Substitutions in a minibinder against a phage tail assembly protein

The target was a phage tail assembly protein from an unclassified Mesorhizobium.

Target sequence: MAELADVKKARVTVDINGVDYELIPSPDAIISLSTKYDGLAPLMAALGRMNVLAMADTVIAGLGLEGAKARDMLKAVASSNLLDLMPKLTEFAAICSNGGRPLRSAEDAAQSQESSKNPM

Starting minibinder: SEVLRRYPRSASEFFRRFDELQRGRRDPSVSEEEVERLEREAAEALREFRRAARELTEALRRQ

A model of the two together, with the target as the first chain:
């Protein structure tokens, strides 16, 4: 289980047309995306194809948007820098799949150990 | 060129690693130690994917 103490917050910040938004891997976001895509694995597959609707749905869920605001965000995502969004949205979906926690790498563990002690 | 090729390559590698991780989590015959290894591999691939995306974005902005 990944720990929030590994210097990375579970929240993911994305820039959409010059405006920063913070995506929150809330239980509601996870349930909504799982329901709509019949699981987070199908969502991840759609993101891998750069499916614009899947990308927008991920942003919308991460922001808790509904109604007109969600429709406005869909349009904003569709006109945004999709290459810049892709890895951020896949990171967010991975966090959602990991119970709301970031994936922890060997590099993260080594870096944390180095920063917590004096060098030898 | 290399920056343009690294982005899709690193993305594909991450998605492959993530799929392996999720399959390992659902498989009761896979140990917790092996799942932890799969998570580390997926996290490393994600880090590489993010790096490739940053480099591509910066290269395109310099044009």
């Amino acid at each position: 289980m990944a720990e929030l103490a590994d210097v990375k917050k579970a929240r993911v910040t994305v820039d959409i047309n010059g405006v920063d938004y913070e995506l929150i891997p809330s239980p509601d976001a996870i349930i909504s995306l799982s329901t709509k895509y019949d699981g987070l694995a199908p969502l991840m597959a759609a993101l891998g194809r750069m499916n614009v609707l899947a990308m927008a749905d991920t942003v919308i869920a991460g922001l808790g948007l509904e109604g007109a605001k969600a429709r406005d965000m869909l349009k904003a995502v569709a006109s945004s820098n999709l290459l810049d969004l892709m890895p951020k949205l896949t990171e967010f979906a991975a966090i959602c799949s990991n119970g709301g926690r970031p994936l922890r790498s060997a590099e993260d563990a080594a870096q944390s150990q180095e920063s917590s002690k004096n060098p030898m | 060129s290399e920056v343009l090729r690294r982005y899709p390559r690193s993305a594909s590698e991450f998605f492959r690693r993530f799929d392996e991780l999720q399959r390992g989590r659902r498989d009761p015959s896979v140990s917790e130690e092996e799942v932890e290894r799969l998570e580390r591999e997926a996290a490393e691939a994600l880090r590489e994917f993010r790096r490739a995306a940053r480099e591509l974005t910066e290269a395109l902005r310099r044009q």

Every structure here was predicted, and every binding outcome was computed from those structures rather than measured.

The first candidate, Phe49Ser, showed reduced predicted binding to the target. Phe49, on the binder's second helix, had rested against target Met86, Pro87 and Thr90. With serine there, the binder could not be placed reliably, probably because a small polar side chain cannot cover that largely nonpolar patch. The starting design stayed.

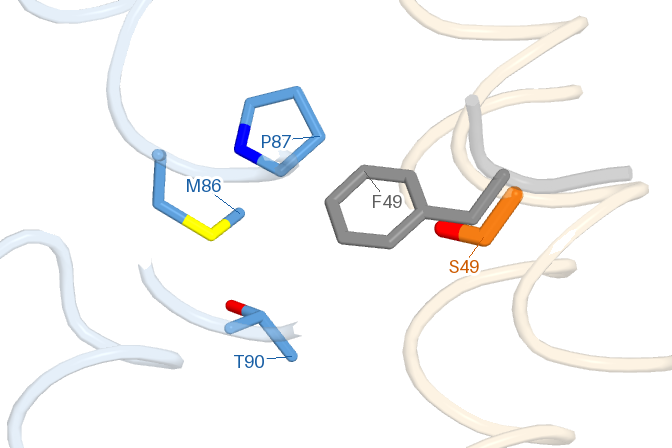
Phe49Ser beside target Met86, Pro87 and Thr90, with the old side chain in gray, the new one in orange and target residues in blue. In every panel, a dashed line is a polar contact in that particular model; only those that persist from model to model count as bonds in the text.

Phe49Trp, at the same position, was classed as strongly affinity-enhancing in the prediction. Tryptophan met the same target residues, and its broader ring presumably covered them more fully. Nearby, binder Arg50 shifted its packing from target Glu91 to Pro87. This became the best design so far.

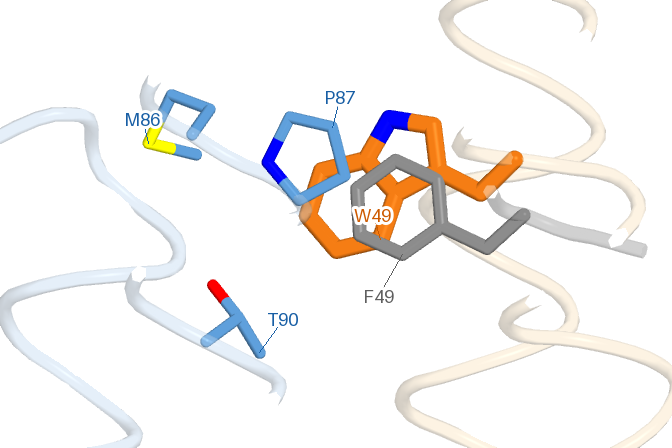
Phe49Trp beside target Met86, Pro87 and Thr90.

Introducing Phe15Leu into that design sharply lowered its predicted affinity. Phe15, on the binder's first helix, had lain across target Met44, Gly48 and Thr90, and the leucine candidate had no dependable binding arrangement. Glycine leaves a helix surface exposed, which may suit a flat ring better than a branched side chain.

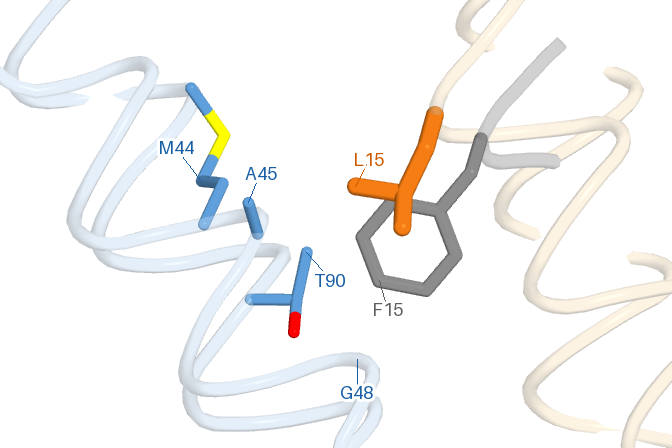
Phe15Leu with target Met44, Ala45, Gly48 and Thr90.

The Tyr7Asn/Glu39Gln/Glu44Tyr candidate was predicted to engage the target far less strongly than the best design so far did. Binder Tyr7, on the first helix, had packed against target Leu83 and hydrogen-bonded to its backbone, whereas asparagine hardly reached it. On the second helix, binder position 39 still met target Leu103, and position 44 still only grazed target Ser105. Losing the tyrosine seemed the likeliest cause, though no candidate isolated it.

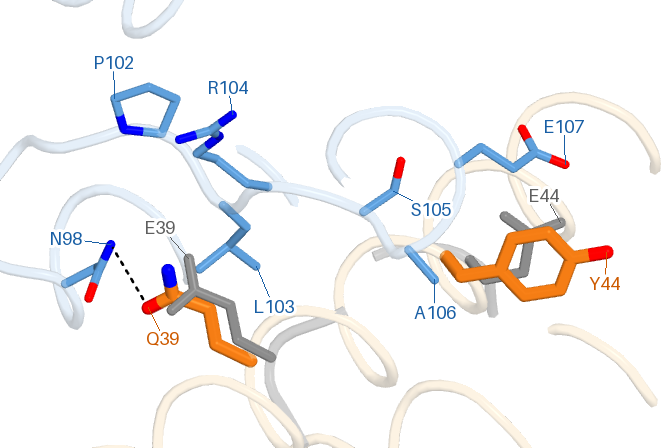
Glu39Gln and Glu44Tyr near target Asn98 and the stretch from Pro102 to Glu107.

The takeaway for Ala53Ile was that modelled binding deteriorated badly. Binder Ala53, on the second helix, had sat against target Pro87, and with isoleucine the placement of the binder became uncertain. A space that suited a methyl group probably could not take a bulky, branched side chain.

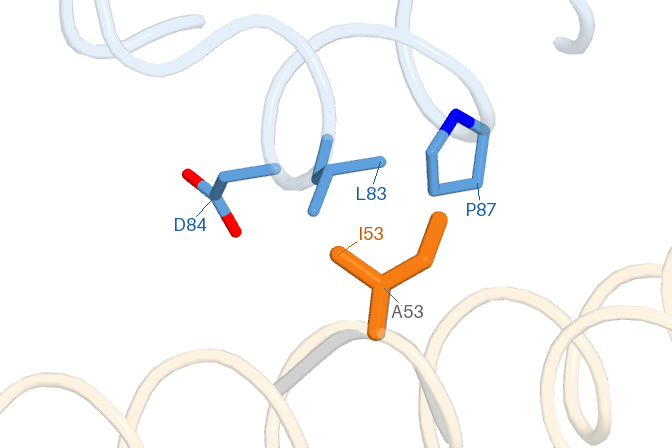
Ala53Ile laid onto the earlier design's pose, with target Leu83, Asp84 and Pro87.

The Arg50Lys candidate showed greatly improved predicted binding. Like arginine, lysine leaned on target Pro87 and formed a salt bridge with target Glu91. Elsewhere, binder Leu46 gained contact with target Pro87, while binder Phe14 lost target Met44 and binder Arg47 lost its hydrogen bond to target Ser105. These mixed changes did not explain so large a gain. Lys50 was carried forward in the binder alongside Trp49.

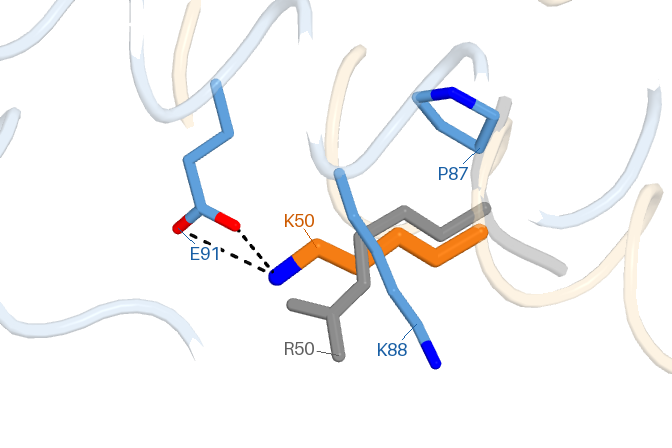
Arg50Lys with target Pro87, Lys88 and Glu91.

Phe15Tyr/Leu21Tyr/Glu33Ala was computed to be roughly affinity-neutral. Binder Tyr15 kept the ring's contacts with target Gly48 and Thr90, added target Met44, and hydrogen-bonded to the backbones of Met44 and Gly48. On the same helix, binder Leu21 had only brushed target Leu103, whereas tyrosine packed there and hydrogen-bonded to target Asn98. Binder position 33 made no lasting contact either way. New hydrogen bonds may only repay the cost of taking polar groups out of water, and these substitutions were not kept.

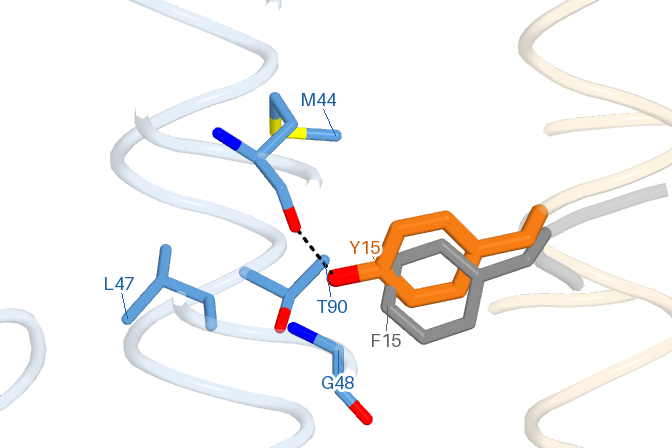
Phe15Tyr with target Met44, Leu47, Gly48 and Thr90.

Putting Phe14Leu into the binder lowered its expected affinity by a wide margin. This first-helix phenylalanine had pressed against target Thr90, and leucine gave no trustworthy complex. The ring apparently mattered more than its modest contact suggested, perhaps because it also braced the neighboring aromatic side chains.

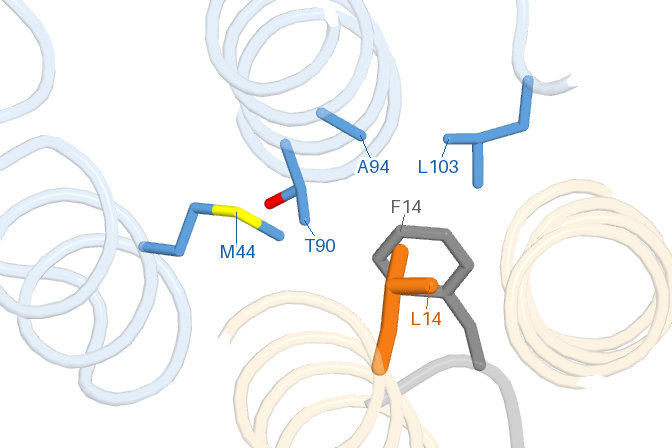
Phe14Leu with target Met44, Thr90, Ala94 and Leu103.

The Ala43Asn candidate was modelled as engaging the target about as strongly as the best design so far. Alanine, on the binder's second helix, had touched the target loop at Leu103 and Ser105. Asparagine lay against target Leu103 and Arg104 and hydrogen-bonded to their backbones. Binder Glu36 also reached target Arg104, and binder Glu39 bonded to target Asn98. An amide suits exposed loop backbone, but alone it brought no clear gain, so alanine stayed.

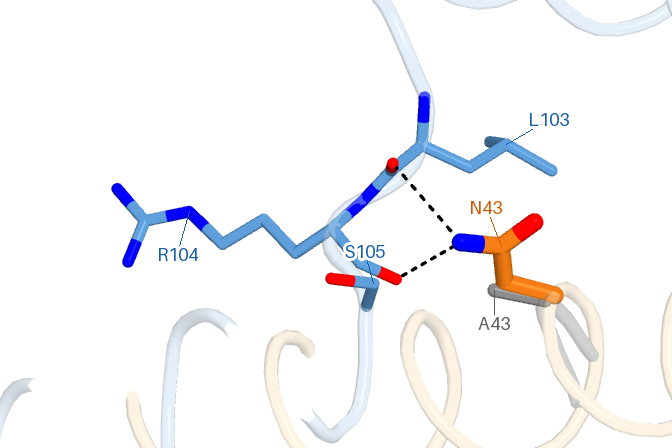
Ala43Asn with target Leu103, Arg104 and Ser105.

For Phe15Tyr/Leu21Tyr/Ala43Asn, the message was that predicted binding held about steady. Binder Tyr15 again added hydrogen bonds to the target backbone at Met44 and Gly48, and binder Tyr21 bonded to target Asn98. Binder Asn43 met target Leu103 and Arg104, this time without backbone bonds. The added polar contacts brought no evident advantage, and the candidate was set aside.

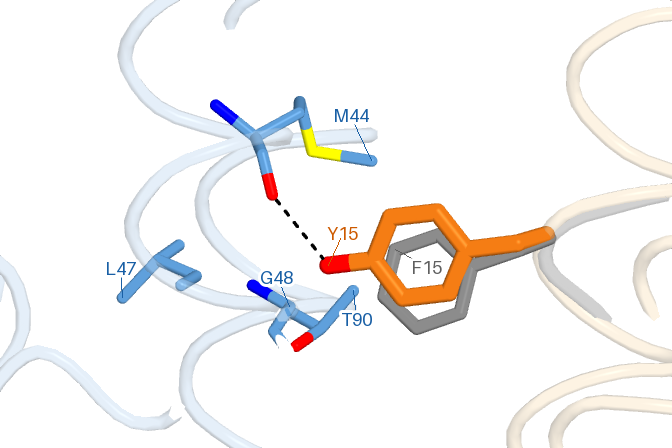
Phe15Tyr in this combination, with target Met44, Leu47, Gly48 and Thr90.

The Arg40Val candidate showed essentially unchanged binding in the prediction. Valine, on the binder's second helix, rested on target Ser105 and Ala106 just as arginine had, suggesting that this contact needed neither length nor positive charge. Arginine remained.

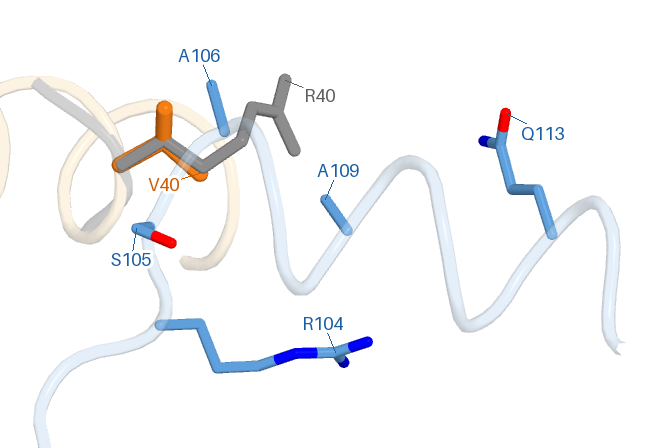
Arg40Val with target Arg104, Ser105, Ala106 and Ala109.

Ser12Ala fell into the affinity-neutral class by computation. Neither side chain at this first-helix position made a consistent contact with the target, which probably explained the indifference. It was not adopted.

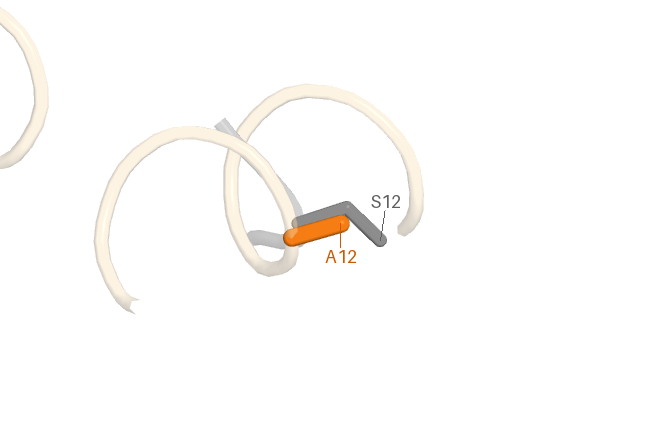
Ser12Ala, with no target residue near enough to be drawn.

Introducing Arg40Ile kept the binder's predicted affinity about where it was. Isoleucine touched target Ala106 and Ala109, where arginine had touched Ser105 and Ala106. That looked like an even trade at a tolerant position, and the best design so far stood.

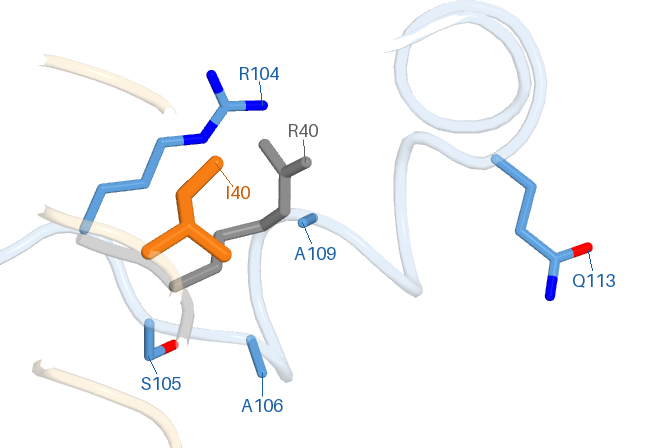
Arg40Ile with target Arg104, Ser105, Ala106 and Ala109.

The Trp49Phe candidate was predicted to engage the target less strongly than the best design so far. Phenylalanine held on to target Met86 and Pro87 but lost Thr90, and binder Leu46 lost target Pro87. Binder Phe15 picked up target Met44 and Met86, evidently without making up the difference. The reversal supported the idea that the larger ring fitted this patch better.

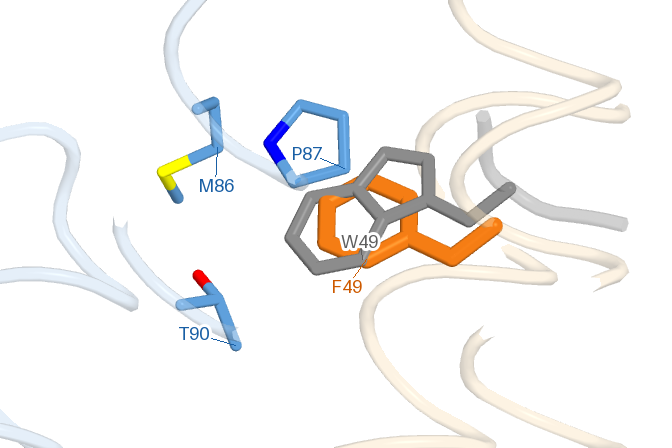
Trp49Phe with target Met86, Pro87 and Thr90.

The upshot of Phe15His/Arg25Asn/Trp49Asp was that computed binding deteriorated severely. The candidate replaced both hydrophobic rings at binder positions 15 and 49, which had met target Thr90, along with the first-helix arginine that hydrogen-bonded to target Asn98. No credible placement emerged. A charged aspartate facing target Met86 and Pro87 was plausibly costly, but the individual effects could not be separated.

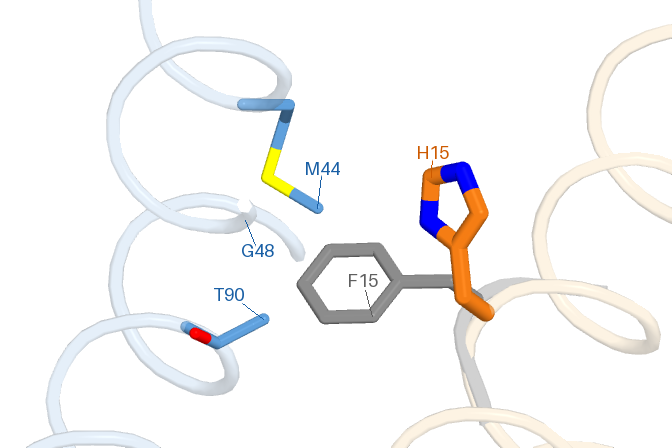
Phe15His laid onto the earlier design's pose, with target Met44, Gly48 and Thr90.

The Arg25Glu/Leu46Phe/Lys50Leu candidate showed greatly reduced predicted binding. Beforehand, binder Arg25 had bonded to target Asn98, binder Leu46 had lain against target Pro87 and Glu91, and binder Lys50 had paired with that glutamate. The new complex was too uncertain to read. Charge reversal, crowding or the missing salt bridge could each have contributed.

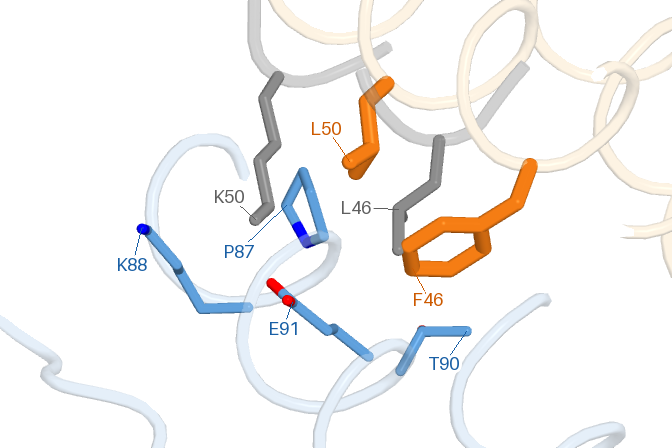
Leu46Phe and Lys50Leu with target Pro87, Lys88, Thr90 and Glu91.

Glu39Asp was classified as about neutral for predicted affinity. The shorter acid preserved the packing against target Leu103 and Arg104 and the hydrogen bond to the latter's backbone, so either length seemed to serve. Binder Arg25 gained packing against target Asn98, while binder Leu56 lost target Leu83. Glutamate was retained.

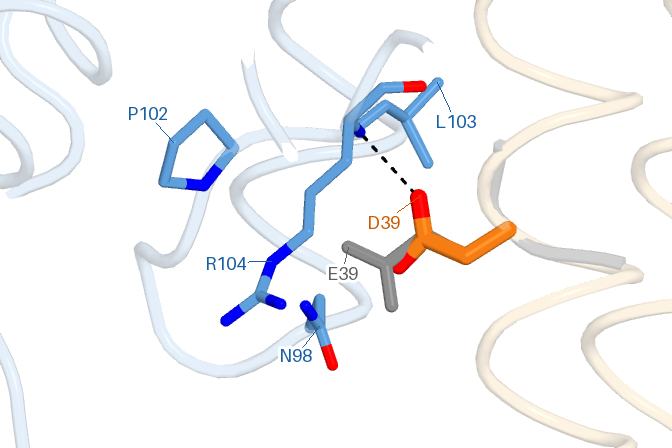
Glu39Asp with target Asn98, Pro102, Leu103 and Arg104.

Introducing Leu21Tyr/Arg40Val/Ala43Asn raised the binder's predicted affinity. Binder Tyr21 turned a glancing contact with target Leu103 into packing and hydrogen-bonded to target Asn98. Binder Val40 met target Arg104 as well as Ser105 and Ala106, and binder Asn43 bonded to the backbone of that arginine. Binder Phe14 also regained target Met44, binder Phe18 reached target Leu103, and binder Arg25 bonded to the backbone of target Ser97. Each substitution had appeared earlier in a neutral candidate, so small effects around the target loop may have added up, and none could take the credit alone. All were carried forward.

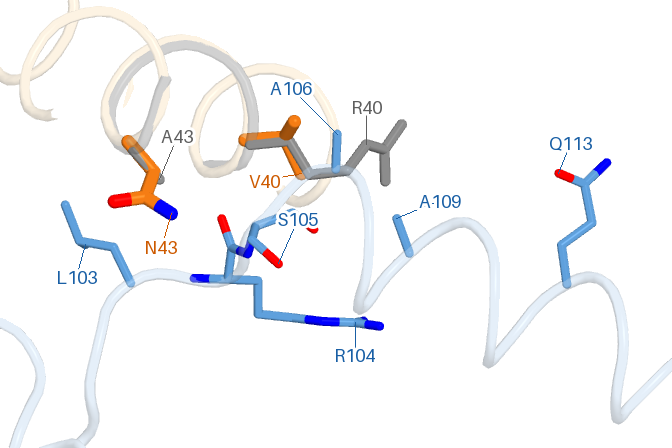
Arg40Val and Ala43Asn with target Leu103, Arg104, Ser105 and Ala106.

The Phe18Met/Glu39Lys/Glu44Thr candidate was modelled as engaging the target far less strongly than the best design so far. Binder Phe18 had spanned target Met44, Ala94 and Leu103, and binder Glu39 had hydrogen-bonded to target Asn98 and the Arg104 backbone. Binder Glu44 had merely skimmed target Ala106. The candidate had no reliable placement. Losing the ring, or putting a positive charge near target Arg104, might have been responsible, but neither was tested alone.

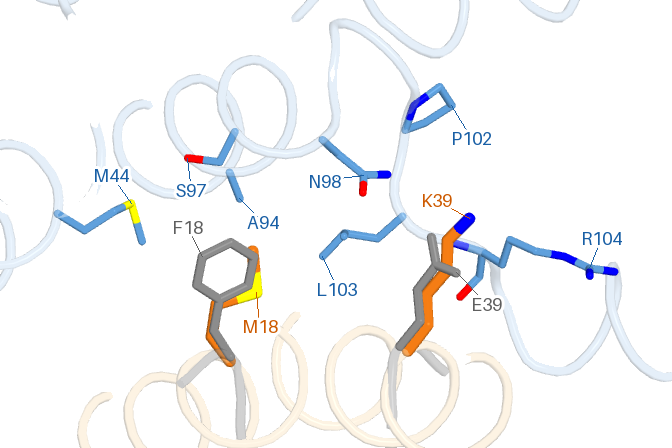
Phe18Met and Glu39Lys laid onto the earlier design's pose, with target Met44, Ala94, Asn98, Leu103 and Arg104.

The best design overall carried Leu21Tyr/Arg40Val/Ala43Asn/Phe49Trp/Arg50Lys. It was predicted to bind far better than the starting design, and its interface was modelled with confidence.

Final sequence: SEVLRRYPRSASEFFRRFDEYQRGRRDPSVSEEEVERLEVEANEALREWKRAARELTEALRRQ

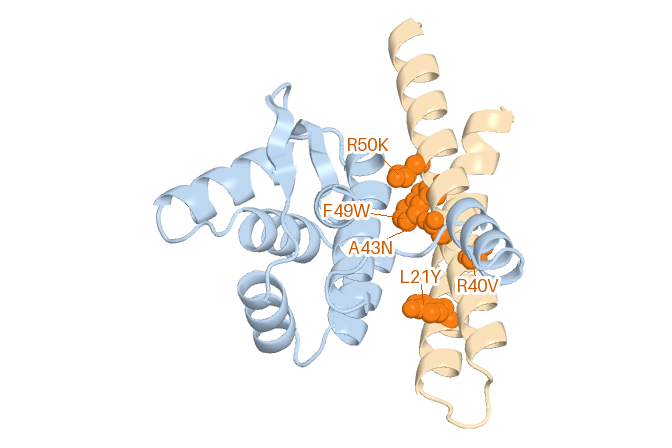
The whole final complex, with the target in pale blue, the binder in pale orange and the side chains that differ from the start as orange spheres.

Taken together, the predictions favored an aromatic binder face over target Met44, Gly48, Met86, Pro87 and Thr90. At binder position 49, tryptophan outdid phenylalanine, which outdid serine. Positions 14 and 15 preferred rings to leucine, with tyrosine tolerated at 15 in combinations. Binder Tyr7 and Phe18 also looked worth keeping, although that evidence came only from grouped substitutions. Beside target Pro87, the predictions favored a small alanine at binder position 53 and lysine over arginine at position 50, paired with target Glu91.

Around target Asn98 and the loop that followed, they favored binder Tyr21, Val40 and Asn43 as a set, with Arg25 and an acid at position 39 supplying further hydrogen bonds. Extra hydrogen bonds did not by themselves ensure better predicted binding. The changes to avoid were shrinking the central rings and adding bulk at binder position 53, and, less certainly, removing or reversing the charges at binder positions 25, 39 and 50.